A surface rich in charged and polar groups, with only a little exposed hydrocarbon, poses a chemical problem: a binder must make up for the water it strips from every polar group it buries. Here that surface belongs to an ester cyclase from Legionellales, and the binder is a nanobody (VHH).

Target sequence: MENLSLIKKYQNFVWDQKNSGVINDFFCEEAVIYTATKQTRSISEFKKVIESWFIGFPQLKLYWDDYICDGDKVVVRWHAQGRHDGDFLGFTPTYKNIDYSGVTIYQLAKDKIVKYWAFADMAHIKAQLIK

Starting nanobody: QVQLVESGGALVQPGGSLRLSCAASGFTVRIRVLRWYRQAPGKEREWVAGMGTDGSLKSYEDSVKGRFTISRDDARNTVYLQMNSLKPEDTAVYYCNVYLGREYWGQGTQVTVSS

This is the structural model for those sequences.
């Protein structure tokens, strides 16, 4: 199975459709996961991190801007837009629109994600929520 | 065809309790993030509570923390909002909400807390 195809399927189901219940279908049990806000080896904790974004920004829209594939890695440059409609990282809803960007690096083996690094501009997000 | 149907809204006295229900069809509540919103007369719709898929991630707007509880019954495909210690400022139309490529809303259920 092609690595790019797996990542696009993961992006579509989990992030585009906000189908958070299927996150673990894409990750091996022992995956090492570096999210924008915390490091974890628990798919259950990773699912909670993702779902916290959906609580805070129920209309979150991601744009998958670039894909770079090399060996067992896929790198995706992306940006996102959403309205702050729920609690997020201690911020009570501001109902402000935000726009931010990031990069996610995936390492795959045996048709599963084994390592995951997400880098998002959290300072930019927080600055938009304050103003 | 995705549908959300709220029920359980009523007229209650301050300090009373109500349980709202949101019956879902066209999708499975267990695998989605579910939310409750409310809209008071003359105000914008505001978020009240949200719940993740495993039930351990629950989040509430500050003014309802400790009084309201979001929960679900997977067998009935239904989401609940238990509202205790109700106050006149809780008077609003309550809506449940899910995102499945777009936002879906129910028709709402009226809660009135009469002082």
């Amino acid at each position: 199975m092609e690595n790019l195809s797996l990542i696009k399927k993961y992006q579509n189901f989990v992030w585009d459709q906000k189908n958070s219940g299927v996150i673990n279908d894409f990750f091996c049990e022992e995956a090492v996961i570096y999210t924008a806000t915390k490091q974890t080896r628990s798919i259950s904790e990773f699912k909670k991190v993702i779902e916290s974004w959906f609580i805070g920004f129920p209309q979150l829209k991601l744009y998958w801007d670039d894909y770079i594939c090399d060996g067992d890695k896929v790198v995706v440059r992306w940006h996102a837009q959403g309205r702050h409609d729920g609690d997020f990282l201690g911020f009570t809803p501001t109902y402000k629109n935000i726009d931010y960007s990031g990069v996610t690096i995936y390492q795959l083996a045996k048709d599963k994600i084994v390592k995951y690094w997400a880098f998002a501009d959290m300072a930019h997000i927080k600055a938009q929520l304050i103003k | 065809q995705v549908q959300l149907v709220e029920s359980g809204g009523a007229l209650v006295q301050p300090g009373g309790s109500l349980r709202l229900s949101c019956a879902a069809s066209g999708f499975t509540v267990r695998i989605r993030v579910l939310r409750w919103y409310r809209q008071a007369p003359g105000k914008e719709r505001e978020w009240v509570a949200g719940m993740g898929t495993d039930g351990s991630l629950k989040s509430y707007e500050d003014s309802v923390k400790g009084r309201f509880t979001i929960s679900r019954d997977d067998a009935r495909n239904t989401v609940y909002l238990q509202m205790n210690s109700l106050k006149p400022e809780d008077t609003a139309v309550y809506y449940c909400n899910v995102y499945l490529g777009r936002e879906y809303w129910g028709q709402g259920t009226q809660v009135t807390v009469s002082s």

All structures and effects on binding are computed estimates, and none has been tested experimentally. Residues are numbered sequentially along each chain, not by an antibody scheme. Each round makes one substitution in the incumbent, the best nanobody so far. The starting design has no reliably modelled position on the target.

## Round 1: L57P

What happens when proline replaces Leu57 in CDR2?

Result: L57P is predicted to destabilize the complex, and leucine stays. Neither version can be placed with confidence, so contacts cannot explain the difference.

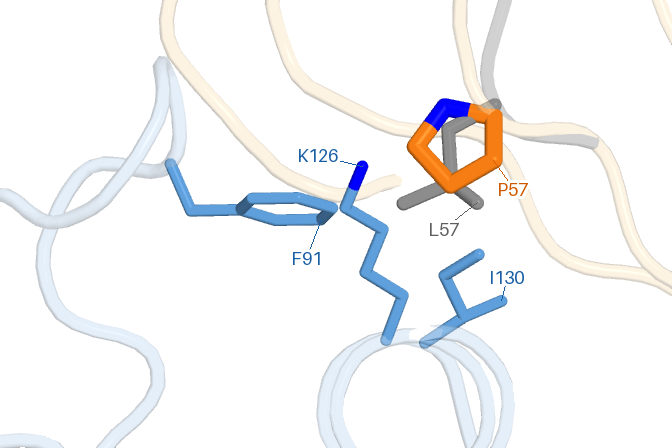
L57P near target Phe91, Lys126 and Ile130, with the old binder laid onto the new pose (old side chain gray, new one orange, target residues blue). These views use one predicted model apiece and draw its polar contacts as dashes; some don't hold up in repeat predictions, and the text doesn't count them.

## Round 2: E103K

How does reversing the charge of Glu103 in CDR3 play out?

Result: The modelled interface deteriorates, and the starting design remains the incumbent. The pose is uncertain before and after, leaving the cause unknown.

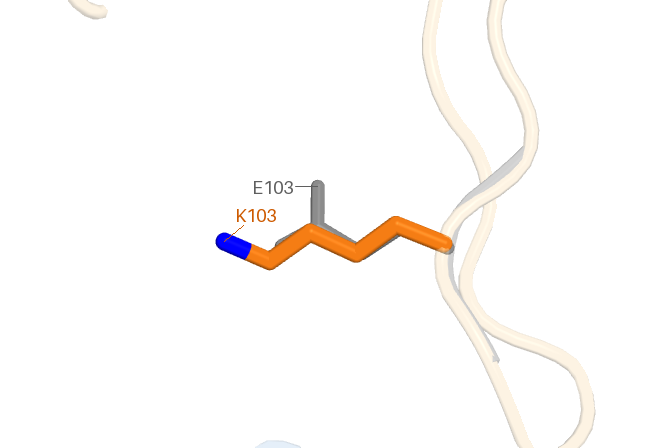
E103K, with the old binder laid onto the new pose and no target residue near enough to draw.

## Round 3: S59R

What does arginine do in place of Ser59 in CDR2?

Result: The modelled interface improves greatly, and S59R is carried forward. The nanobody now has a well-defined pose, with Arg59 lying against target Ile55 and Asp87 and forming a salt bridge to the latter. Arginine plausibly suits this spot because its long stem can cover a nonpolar side chain while its charged tip reaches a carboxylate.

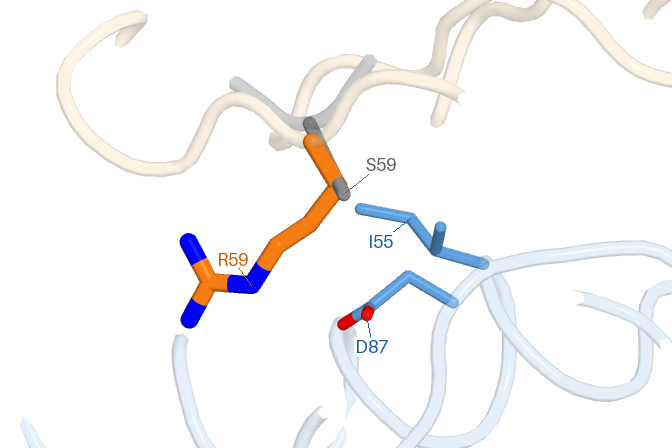
S59R with target Ile55 and Asp87.

## Round 4: T53I

What follows when Thr53 in CDR2 becomes isoleucine?

Result: A large destabilization is predicted, so threonine stays. Thr53 rests against target Glu51, with hydrogen bonding that includes a backbone link, whereas the variant has no dependable pose. Isoleucine keeps the branching but is larger and lacks the hydroxyl, probably a poor trade beside a carboxylate.

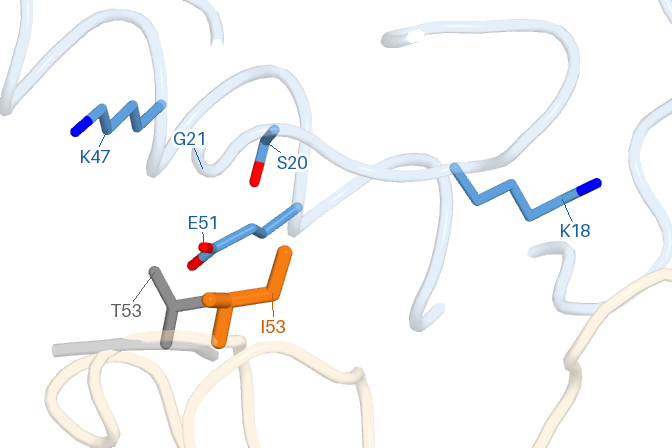
T53I with target Lys18, Ser20, Gly21, Lys47 and Glu51.

## Round 5: S56G

How does the design fare with glycine for Ser56 in CDR2?

Result: The modelled interface deteriorates sharply, and serine is retained. Ser56 hydrogen-bonds to target Lys48; with glycine, the nanobody's placement becomes uncertain. The missing hydroxyl and a looser loop may both contribute.

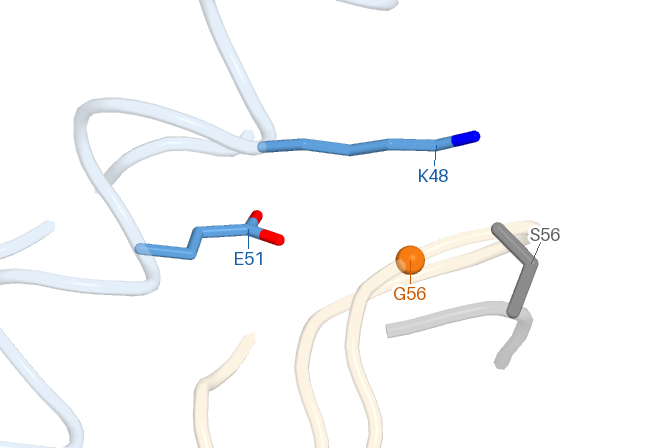
S56G laid onto the earlier pose, with target Lys48 and Glu51.

## Round 6: R59M

What if methionine takes over from the binder's Arg59?

Result: R59M is predicted to destabilize the complex severely and is dropped. Arginine's contacts with target Ile55 and Asp87 give way to an unresolved pose. Methionine is long and flexible but cannot form the salt bridge, suggesting that a nonpolar stem alone is insufficient.

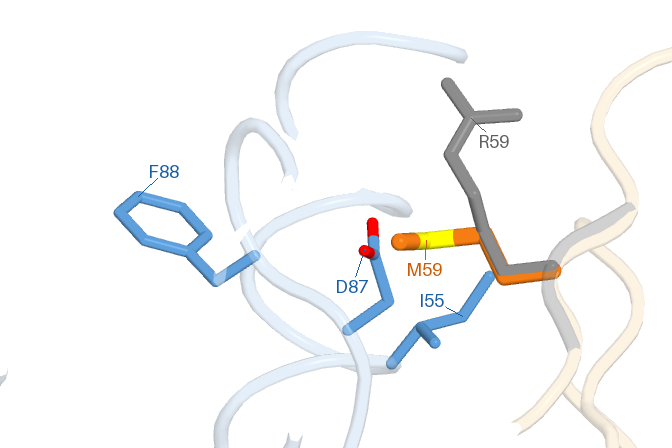
R59M laid onto the earlier pose, with target Ile55, Asp87 and Phe88.

## Round 7: R59Y

How does tyrosine compare with arginine at that position?

Result: Again the modelled interface deteriorates greatly, and Arg59 stays. No convincing pose emerges. Tyrosine offers bulk and a hydrogen-bond donor but, like serine and methionine, is neutral. The likely requirement is a positive charge that reaches target Asp87.

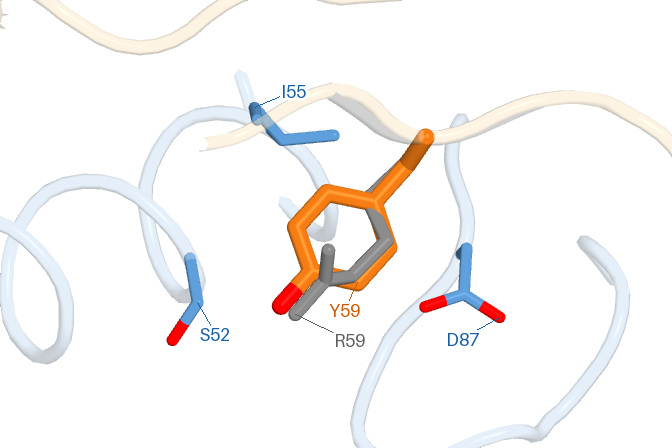
R59Y laid onto the earlier pose, with target Ser52, Ile55 and Asp87.

## Round 8: V33I

What comes of enlarging Val33 in CDR1 to isoleucine?

Result: Predicted stability is essentially unchanged, and the incumbent stands. Valine touches target Glu51, Phe54 and Ile55; isoleucine keeps Glu51 and Phe54. Binder Thr53 gains a hydrogen bond to target Lys47, and binder Tyr99 meets target Pro58 and Gln59. However, binder Arg32 leaves target Asn19, and binder Asp54 loses its salt bridge to target Lys48. The gains and losses appear to cancel.

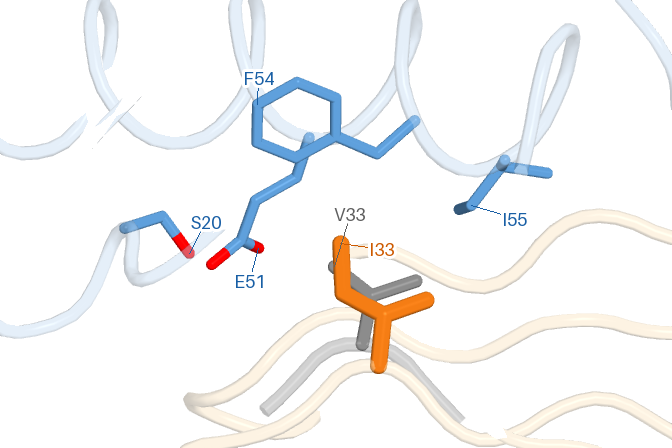
V33I with target Ser20, Glu51, Phe54 and Ile55.

## Round 9: Y99L

What is the effect of leucine in place of Tyr99 in CDR3?

Result: Y99L is expected to destabilize the complex strongly, so tyrosine remains. Tyr99 lies against target Lys18, while the leucine variant cannot be placed reliably. A broad aromatic ring may support the lysine's chain better than a branched aliphatic group does.

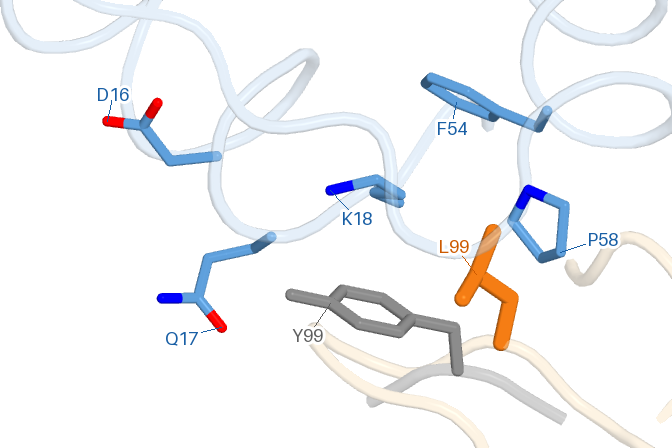
Y99L with target Asp16, Gln17, Lys18, Phe54 and Pro58.

## Round 10: Y99D

What happens with aspartate at the same position?

Result: The modelled interface deteriorates, and Tyr99 is kept. The nanobody adopts a different pose, with Asp99 against target Tyr95 instead of Lys18. Offering that lysine an opposite charge yields no salt bridge, consistent with tyrosine's shape being what matters.

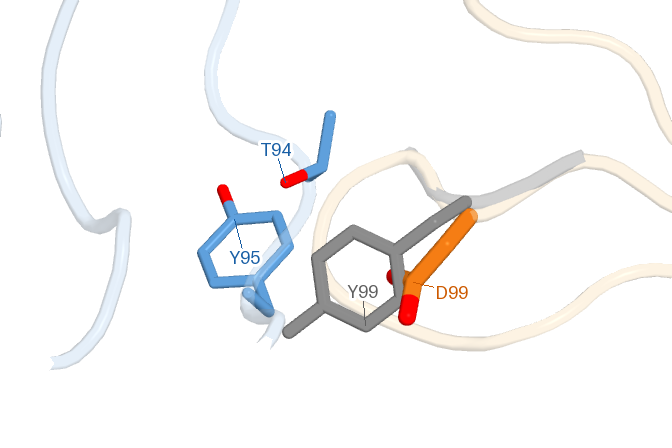
Y99D with target Thr94 and Tyr95, the old binder laid onto the new pose.

## Round 11: E103A

What does trimming Glu103 in CDR3 to alanine do?

Result: The complex is predicted to be destabilized, and glutamate stays. Glu103 touches and hydrogen-bonds to target Gln59, whereas alanine makes no persistent target contact. Binder Tyr99 gains contact with target Pro58 and Gln59, apparently too little to replace the polar interaction.

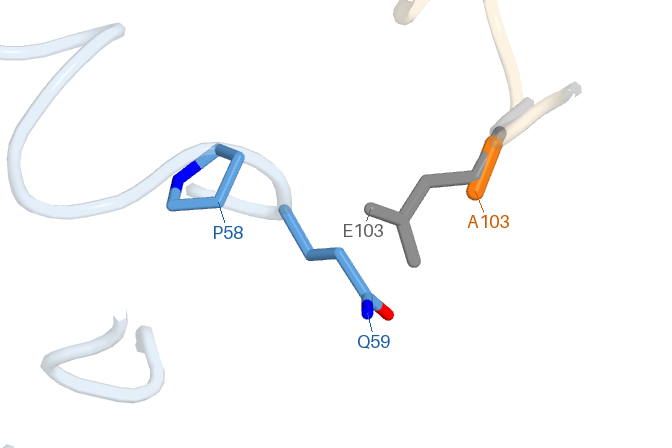
E103A with target Pro58 and Gln59.

## Round 12: G52R

How does the complex respond to arginine for Gly52 in CDR2?

Result: The modelled interface deteriorates drastically, and G52R is discarded. Gly52 just grazes target Glu51 and Ile55, and with arginine no pose is trustworthy. Despite the nearby negative charge, there is probably no room for so large a side chain.

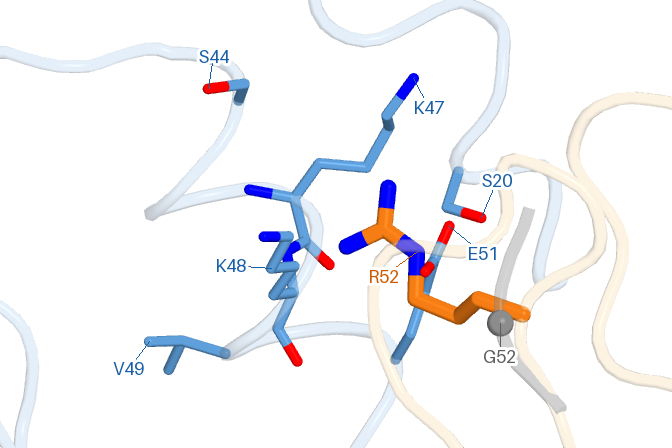
G52R laid onto the earlier pose, with target residues including Lys47, Lys48 and Glu51.

## Round 13: V33H

What if Val33 in CDR1 becomes histidine?

Result: V33H is predicted to destabilize the complex, so valine remains. Histidine keeps target Phe54 but loses Glu51 and Ile55. Binder Arg32 and Trp47 part from target Asn19 and Ile55, respectively, and binder Glu103 approaches the like-charged target Asp85. A new hydrogen bond from binder Thr53 to target Ser20, and contact between binder Tyr99 and target Gln59, seem not to compensate. Since isoleucine is tolerated, this position appears to prefer aliphatic side chains.

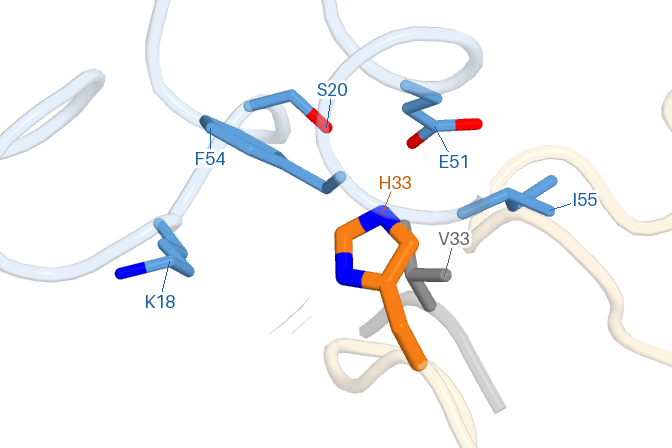
V33H with target Lys18, Ser20, Glu51, Phe54 and Ile55.

## Round 14: L57V

What follows from shortening Leu57 in CDR2 to valine?

Result: The modelled interface deteriorates, and leucine is retained. Leu57 spans target Lys48, Glu51 and Ile55, but valine reaches only Lys48. That lysine also loses its salt bridge with binder Asp54 and its hydrogen bond with binder Ser56. Leucine's reach may help seat the whole loop.

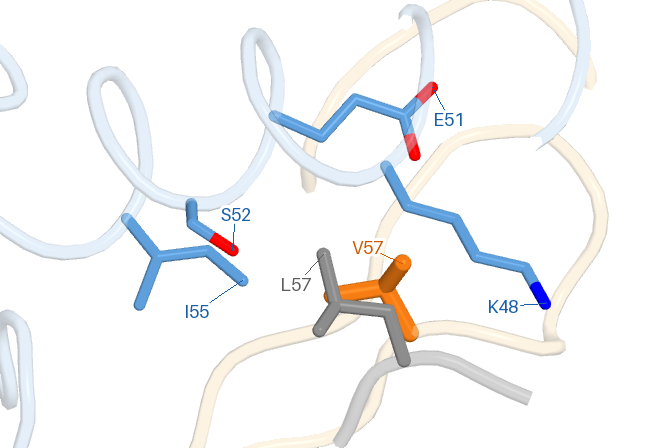
L57V with target Lys48, Glu51, Ser52 and Ile55.

## Round 15: R35Y

How does tyrosine fare in place of Arg35 in CDR1?

Result: R35Y is predicted to stabilize the complex greatly and joins S59R in the incumbent. Like arginine, tyrosine hydrogen-bonds to the backbone of target Phe54 and touches Pro58, but it also nestles against target Phe54 and Ile55. Framework Tyr37 gains packing and a hydrogen bond with target Asp85, while binder Asp62 loses its hydrogen bond to target Thr92. The ring probably covers this nonpolar patch better while preserving the backbone link.

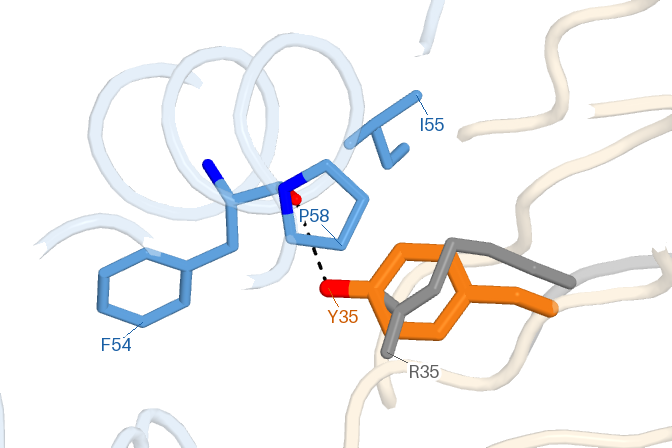
R35Y with target Phe54, Ile55 and Pro58.

## Round 16: G50W

What does tryptophan do in place of Gly50 in CDR2?

Result: The modelled interface deteriorates severely, and glycine stays. Gly50 only brushes target Ile55, and the tryptophan variant has no settled pose. Such light contact need not mean empty space: the indole probably crowds the target or neighbouring binder residues.

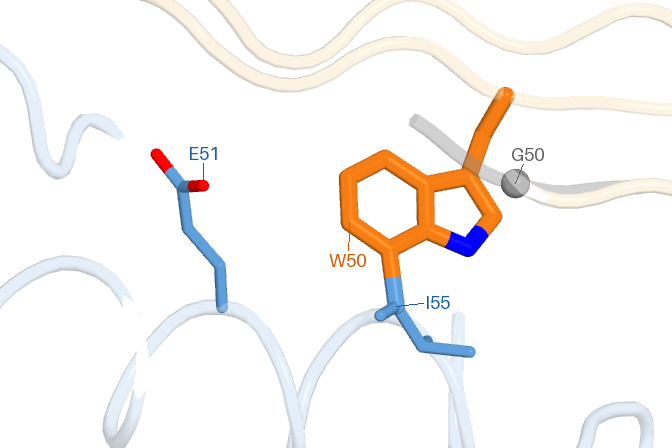
G50W with target Glu51 and Ile55.

## Round 17: I31T

What happens when threonine replaces Ile31 in CDR1?

Result: The modelled interface improves, and I31T is adopted. Isoleucine skims target Asn19, Ser20 and Gly21, and threonine skims only Asn19 and Gly21. These contacts do not explain the gain, though a smaller, polar residue may suit this polar edge.

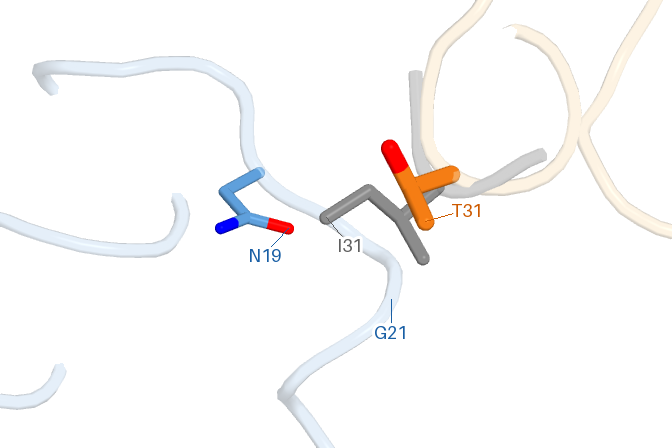
I31T with target Asn19 and Gly21.

## What the predictions favor

The best design combines S59R, R35Y and I31T. Its interface is modelled with confidence and is greatly improved over the start.

Final nanobody: QVQLVESGGALVQPGGSLRLSCAASGFTVRTRVLYWYRQAPGKEREWVAGMGTDGSLKRYEDSVKGRFTISRDDARNTVYLQMNSLKPEDTAVYYCNVYLGREYWGQGTQVTVSS

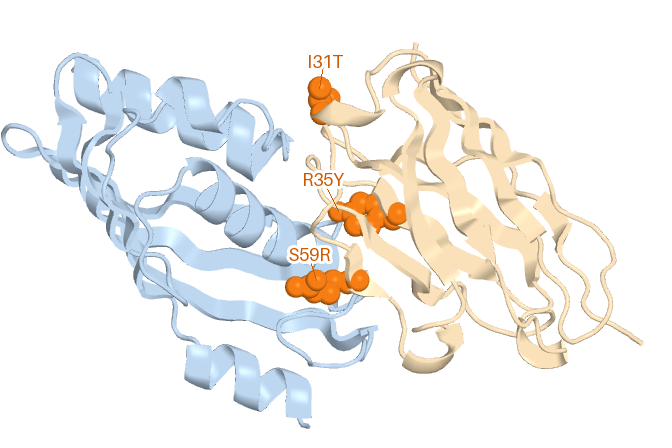
The final complex, with the target pale blue, the binder pale orange and the side chains introduced by I31T, R35Y and S59R as orange spheres.

The predictions favor a binder that covers the target's nonpolar Phe54, Ile55 and Pro58 while pairing with the surrounding charges. The largest gains come from a long, positive side chain at binder position 59, reaching target Asp87, and a hydrogen-bonding aromatic at position 35. Aliphatic support comes from valine or isoleucine at 33 and leucine at 57.

Around this centre, the models favor keeping the binder's Thr53 and Ser56 hydroxyls for target Glu51 and Lys48, its Tyr99 ring for target Lys18, and its Glu103 carboxylate for target Gln59, with threonine preferred to isoleucine at 31. Binder Arg32, Tyr37, Trp47, Asp54 and Asp62 also contact the target, although no substitution tests them.

The changes to avoid, by these predictions, are bulk at binder Gly50 or Gly52, a neutral residue at 59, histidine at 33, valine or proline at 57, and removal of the ring at 99 or the hydrogen-bonding groups at 53, 56 and 103.